The target was a bacterial Fic family protein.

Target sequence: MNDQPWSHLITLNSVVDMHRESIARFGGDPFPEPVPGCVESSLGAAWNAELYAAKPGSVPGLCFAGCLLFYLIRNHCFVDGNKRAAWAASMEVLRTLGLTVHASDHEAEEFCLDVITGRASVHTGIDVCLWLAPRLLGLPDRR

Starting binder, a 94-residue minibinder: KPELAKKIVRIFLTLASIFNNQPNAREILTGILDKMKEILEEVLEELEIPDDTPEEVEEIKAALEVVEELKEVVNSAGDDPEKIIEGLKEILEN

Backbone model:
């Protein structure tokens, strides 16, 4: 069992399980992660970005959540369902931090496509953090 | 003091710290605050239709007030990003 510095927010197994559940619910190739070490490398890269961004008074893990979404999409660790797994993993990190994203499924899908293409100025994991931040309001659940 | 308002300040402090000393920081930060205001106003309109959620309405209104305070901090800092960080920390501590 790996005990990584980010394990209090999310684990490798949690990301793989979220991917598997997403494929089961919404379709796609059911095979597990095809690239050994890819998810772990994405977690490590996102954590390095968190360490660079960390300052007293900031929200610990916020940069990690955004950069994790970015790297899981861009690194293509799975045969299918990369956007869905990346979104689920980022949302799990945010949930553990007590933060909730105010975005529809359509907005989330459109944004993940922008991450793939680099459109809307999404060129780095920090750009993902900029998109998430105004939406992290923890607003009452009306639906 | 309300939880949502404190979350907004902490999130904004994180972003301001990332963009400290960047030449376009004021434009980026102002854009984020405008988007936060837009989302908060959208939610407030939805809550006011069902007229039985007064605590949630007051929390959103307090958050909108904090967003306006944050905009004043950004505007008052001019080209001095350290004033942004100092102002944010004062809001968070109060």
């Amino acid at each position: 069992m790996n005990d990584q510095p980010w394990s209090h927010l999310i684990t490798l197994n949690s990301v793989v399980d979220m991917h598997r559940e997403s494929i089961a619910r919404f379709g796609g190739d059911p095979f597990p992660e095809p690239v050994p070490g890819c998810v772990e490398s994405s977690l490590g890269a996102a954590w390095n970005a968190e360490l660079y961004a960390a300052k007293p008074g900031s929200v610990p893990g916020l940069c990690f959540a955004g950069c994790l979404l970015f790297y899981l999409i861009r690194n293509h660790c799975f045969v299918d369902g990369n956007k869905r797994a990346a979104w689920a993993a980022s949302m799990e990190v945010l949930r553990t931090l007590g933060l909730t994203v105010h975005a529809s499924d359509h907005e989330a899908e459109e944004f993940c496509l922008d991450v793939i293409t680099g459109r809307a100025s999404v060129h780095t994991g920090i750009d993902v953090c900029l998109w998430l931040a105004p939406r992290l309001l923890g607003l009452p659940d009306r639906r | 003091k309300p939880e949502l308002a404190k979350k907004i300040v902490r999130i904004f402090l994180t972003l301001a710290s990332i963009f400290n000393n960047q030449p376009n920081a004021r434009e980026i930060l102002t854009g984020i605050l405008d988007k936060m205001k837009e989302i908060l106003e959208e939610v407030l309109e939805e809550l006011e239709i069902p007229d039985d959620t007064p605590e949630e309405v007051e929390e959103i209104k307090a958050a909108l007030e904090v967003v306006e305070e944050l905009k004043e901090v950004v505007n008052s800092a001019g080209d001095d990003p350290e004033k942004i960080i100092e102002g944010l920390k004062e809001i968070l501590e109060n």

Every structure and outcome here came from computational prediction, and none was measured in an experiment.

On prediction, I11Y made binding much weaker. In the binder's first helix, I11 had packed against the target's A133 and L136. The tyrosine kept L136, reached V59 and L99 and hydrogen bonded to the L136 backbone, but it left A133. The new contacts evidently did not compensate, which suggested that the site suited a compact aliphatic side chain.

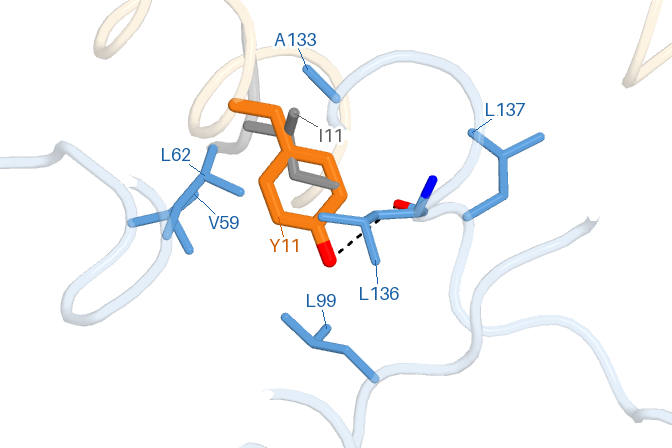
I11Y beside the target's V59, L99, A133 and L136, with the old side chain in gray, the new one in orange and target residues in blue. Here and below, any dashes link polar atoms that lie close in one sampled model; the text follows the consensus of the predictions, so the two can differ.

When the binder took on E42Y, the modelled result was a large loss of binding. E42, in the second helix, had only grazed the target's H102, and the tyrosine found no lasting partner. Elsewhere, the binder's M36 and L40 picked up the target's L137 and L139, while its I11, I32 and I39 lost L136, P134 and H102, respectively. The damage may have come from this wider resettling.

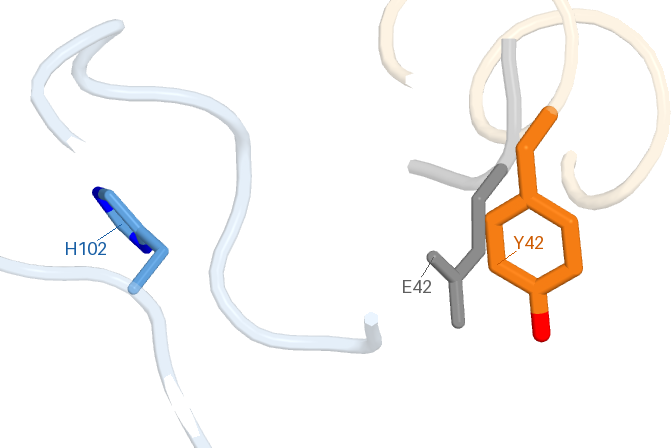
E42Y with the target's H102.

F19I came next, and it enhanced predicted binding. The phenylalanine, in the first helix, had rested on the target's I126 and L130, whereas the isoleucine only brushed them. Lighter contact did not itself explain a gain, though the smaller side chain may have let the helix sit more comfortably. F19I entered the baseline, the best design so far.

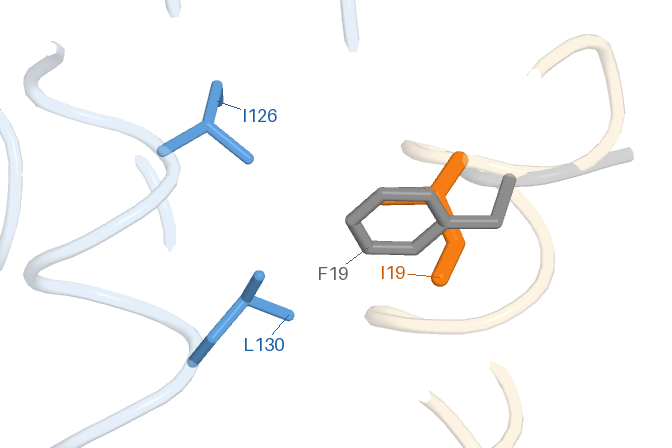
F19I with the target's I126 and L130.

Adding S17N was expected to make binding tighter. Like the serine, the asparagine lay against K55 in a target loop, but it also hydrogen bonded to the target's S58. The longer reach of its amide probably accounted for the gain, even though the binder's V43 lost touch with the target's H102. The baseline now carried F19I/S17N.

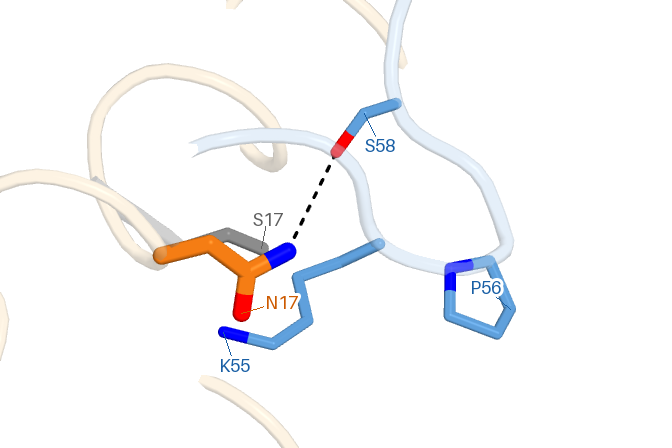
S17N with the target's K55, P56 and S58.

The complex bearing T14E was predicted to be far looser than the baseline. T14, in the first helix, had packed against the target's S58 and L62 and hydrogen bonded to the backbone of V59. The glutamate preserved these contacts but brought a negative charge close to the target's E50. The binder's N17 also lost its bond to S58, and its I11 came away from L62. Repulsion and the longer side chain were both plausible causes.

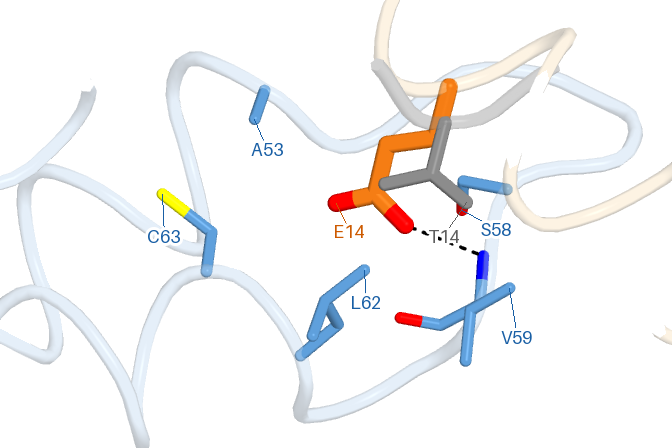
T14E with the target's A53, S58, V59, L62 and C63.

The computed effect of E3P on binding was about neutral. Neither residue made sustained contact with the target, and proline is often tolerated so near the start of a helix. The baseline kept E3.

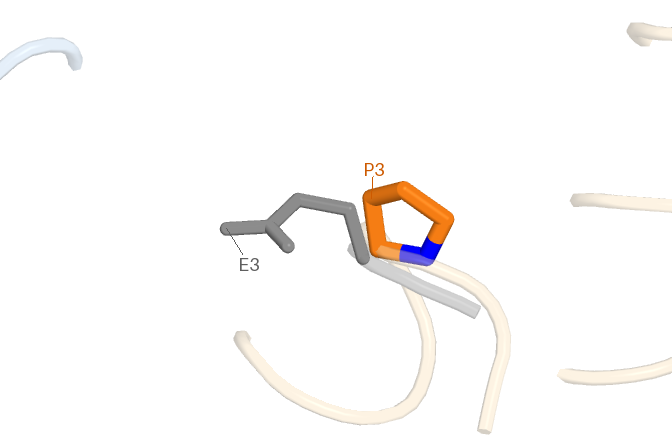
E3P, with no target residue close enough to be drawn.

By the prediction, I11W weakened binding severely. In this baseline, I11 lay against the target's L62, A133 and L136. The tryptophan spread over V59, L99, L136 and L137 but gave up L62 and A133, and the bond from the binder's N17 to the target's S58 disappeared. As with tyrosine, the ring seemed unable to occupy the space that isoleucine filled.

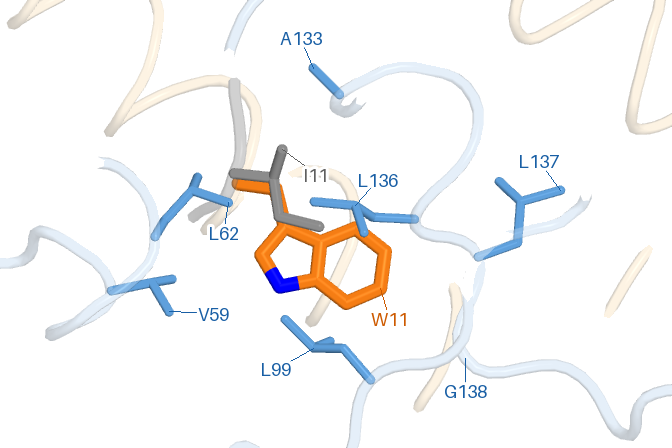
I11W among the target's V59, L62, L99, A133, L136 and L137.

Giving the binder I39Y led to a steep loss of predicted binding. From the second helix, I39 had packed against the target's H102, R135 and L137, and the tyrosine retained only L137. The rigid ring was probably too bulky to settle among them.

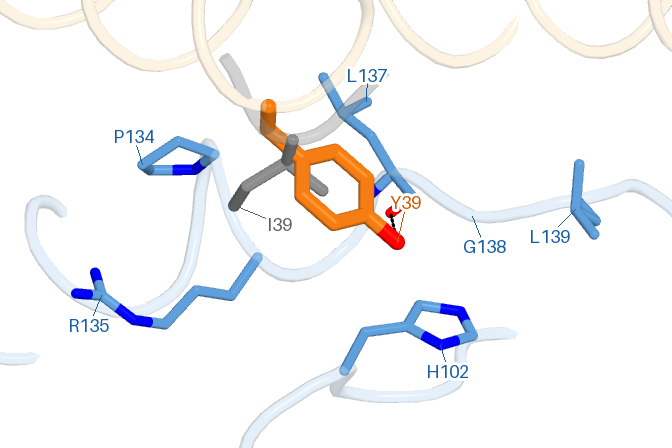
I39Y with the target's H102, P134, R135 and L137.

The next variant was L15P, which left modelled binding essentially unaffected. L15 had covered the target's C129, L130 and A133, while the proline met only A133. The binder's I19, K35 and M36 gained packing on the target's L130, R135 and L137, but its K7, I11 and I18 lost contacts with G98, L62 and C63. These changes may have cancelled, although proline in mid-helix normally risks destabilizing the fold. L15 stayed in the baseline.

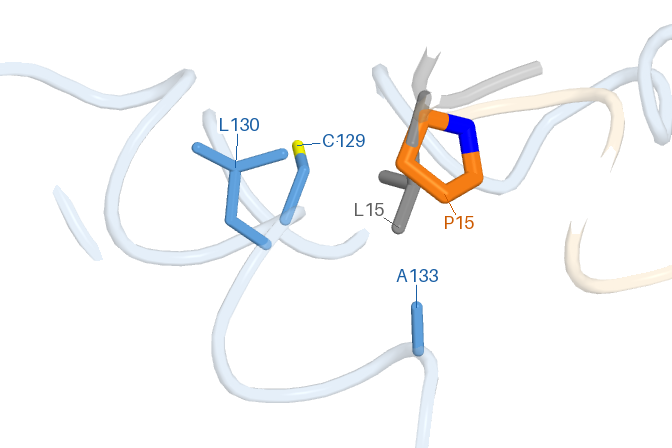
L15P with the target's C129, L130 and A133.

Adding I11E was expected to make binding much weaker. The glutamate held on to the target's L136 but lost L62 and A133, and a carboxylate is a poor partner for such nonpolar neighbors. Tyrosine, tryptophan and glutamate had all lost A133, suggesting that both the shape and the hydrophobicity of isoleucine mattered.

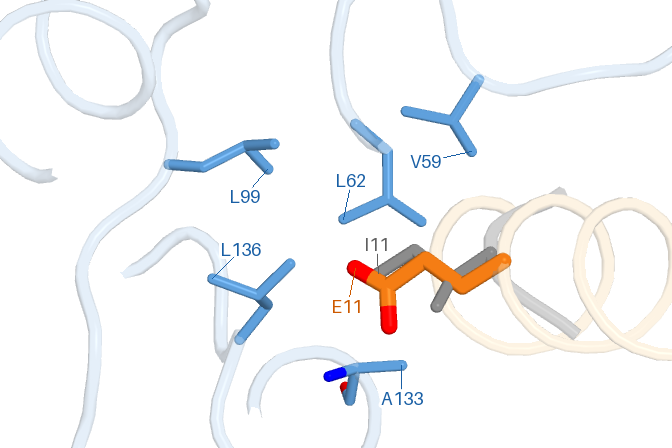
I11E with the target's V59, L62, L99, A133 and L136.

The complex bearing I39E was predicted to be about as tight as the baseline. The glutamate traded the target's H102, R135 and L137 for P134 and sat near the like charge of E107. Meanwhile the binder's M36 gained the target's L137, and its K7 switched its hydrogen bond from the backbone of G98 to that of L136. These adjustments may have offset the losses, and the position appeared to tolerate a flexible charged side chain better than a ring. The mutation was not kept.

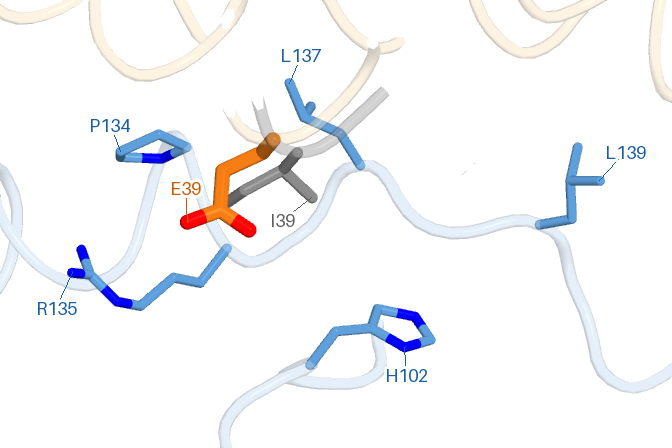
I39E with the target's H102, P134, R135 and L137.

Judged against the baseline, the computed effect of I39V was an improvement in binding. The valine, one carbon smaller, kept the target's H102 and R135 and released L137. A turn along the helix, the binder's E42 now hydrogen bonded to H102, and its V43 packed against H102 and L137, although its L40 lost L137. Trimming the side chain probably let this part of the helix settle onto the target, consistent with the cost of tyrosine here. The baseline became F19I/S17N/I39V.

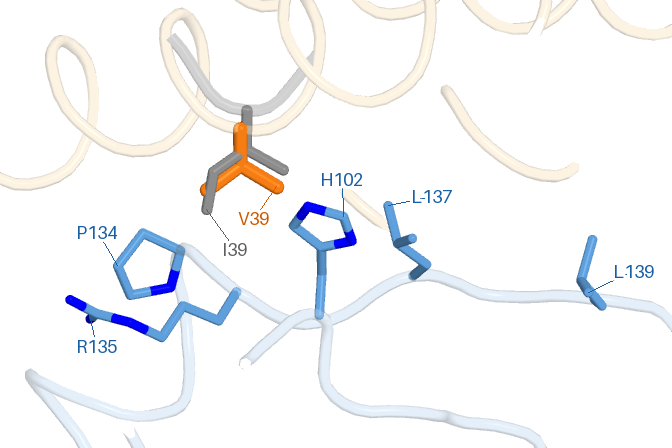
I39V with the target's H102, P134, R135 and L137.

On prediction, R10W made binding weaker. R10, in the first helix, had hydrogen bonded to the backbone of the target's G57 and S58, and the tryptophan replaced those bonds with packing on V59. The binder's I8, M36 and L40 gained the target's L137, while its V43 lost L137 and its I18 lost C63. The loop's backbone was apparently better served by arginine's hydrogen bond donors than by an aromatic surface.

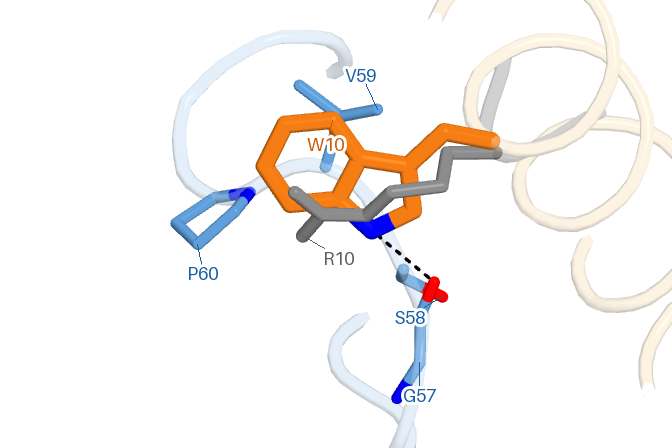
R10W with the target's G57, S58, V59 and P60.

When the binder took on E86K, the result was no appreciable change in modelled binding. The position lay in the fourth helix, where neither side chain engaged the target, so the reversed charge presumably had little to act on. The baseline was unchanged.

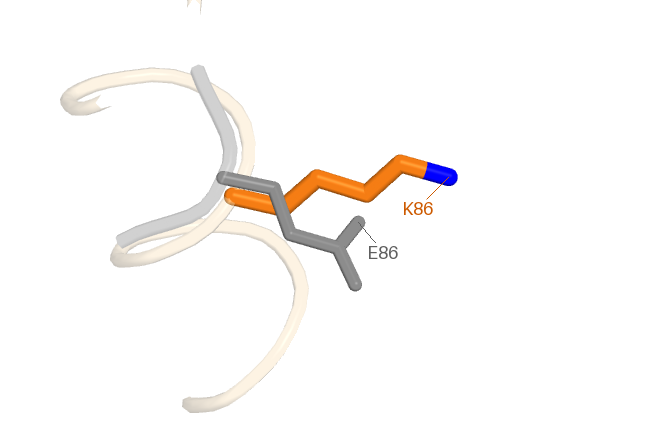
E86K, with no target residue near enough to be drawn.

V43E followed, and it sharply diminished predicted binding. V43 had packed against the target's H102 and L137, whereas the glutamate only skimmed these and L139. New contacts formed elsewhere with L137 and L139, but the binder's L4, I32 and V39 lost the target's L137, P134 and R135, respectively. A charge beside those leucines probably unsettled the end of the second helix.

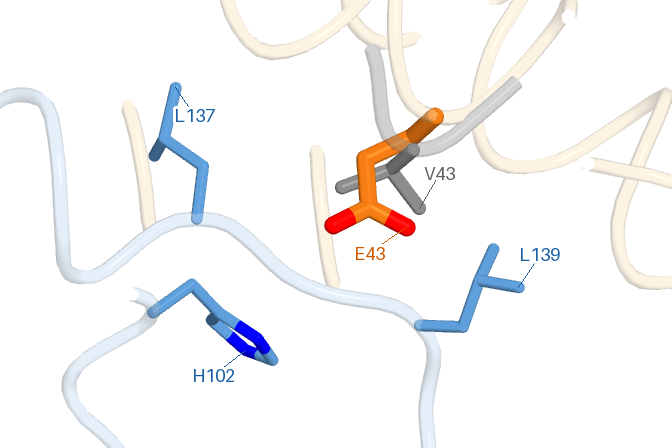
V43E with the target's H102, L137 and L139.

Adding E3P, this time to the baseline containing I39V, was expected to make little difference to binding. Once more, neither glutamate nor proline formed a stable contact with the target, and the mutation was left out.

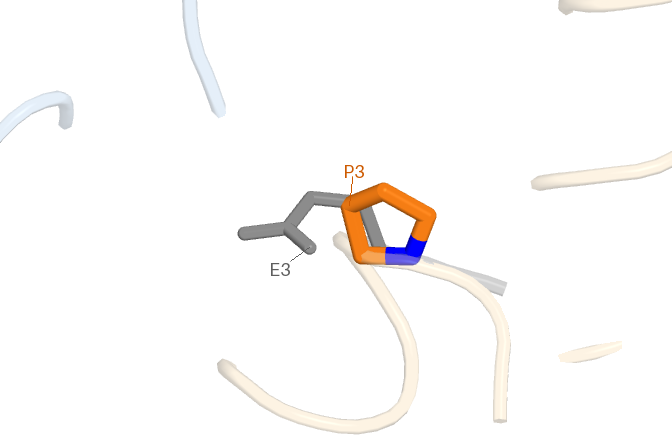
E3P in the F19I/S17N/I39V baseline, with no target residue close enough to be drawn.

The best design overall was F19I/S17N/I39V. It had a confidently modelled interface and was predicted to bind far better than the starting binder.

Final sequence: KPELAKKIVRIFLTLANIINNQPNAREILTGILDKMKEVLEEVLEELEIPDDTPEEVEEIKAALEVVEELKEVVNSAGDDPEKIIEGLKEILEN

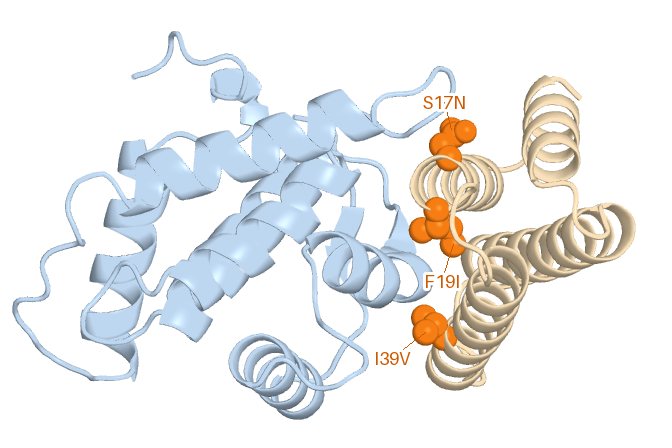
The whole final complex, with the target in pale blue, the binder in pale orange and the side chains that differ from the start as orange spheres.

Taken together, the predictions favored polar side chains along the target's loop from K55 to V59. On the binder's first helix, that meant arginine at 10 for the backbone of G57 and S58, a small uncharged threonine at 14 for the backbone of V59, and asparagine at 17 for S58. Next to these, they favored compact aliphatic residues, above all isoleucine at 11 against the target's L62, A133 and L136, and also isoleucine over phenylalanine at 19. The binder's L15, I18, I28 and I32 extended this packing toward the target's I126, L130 and P134, though of these only L15 was varied, with little effect.

On the binder's second helix, the predictions favored small valines at 39 and 43, facing the target's H102, R135 and L137, with glutamate at 42 hydrogen bonding to H102. They argued against large aromatic rings at binder positions 10, 11, 39 and 42, and against glutamate at 11, 14 and 43, where it met nonpolar surface or a like charge. The mutations at 3 and 86, away from the interface, offered no predicted gain.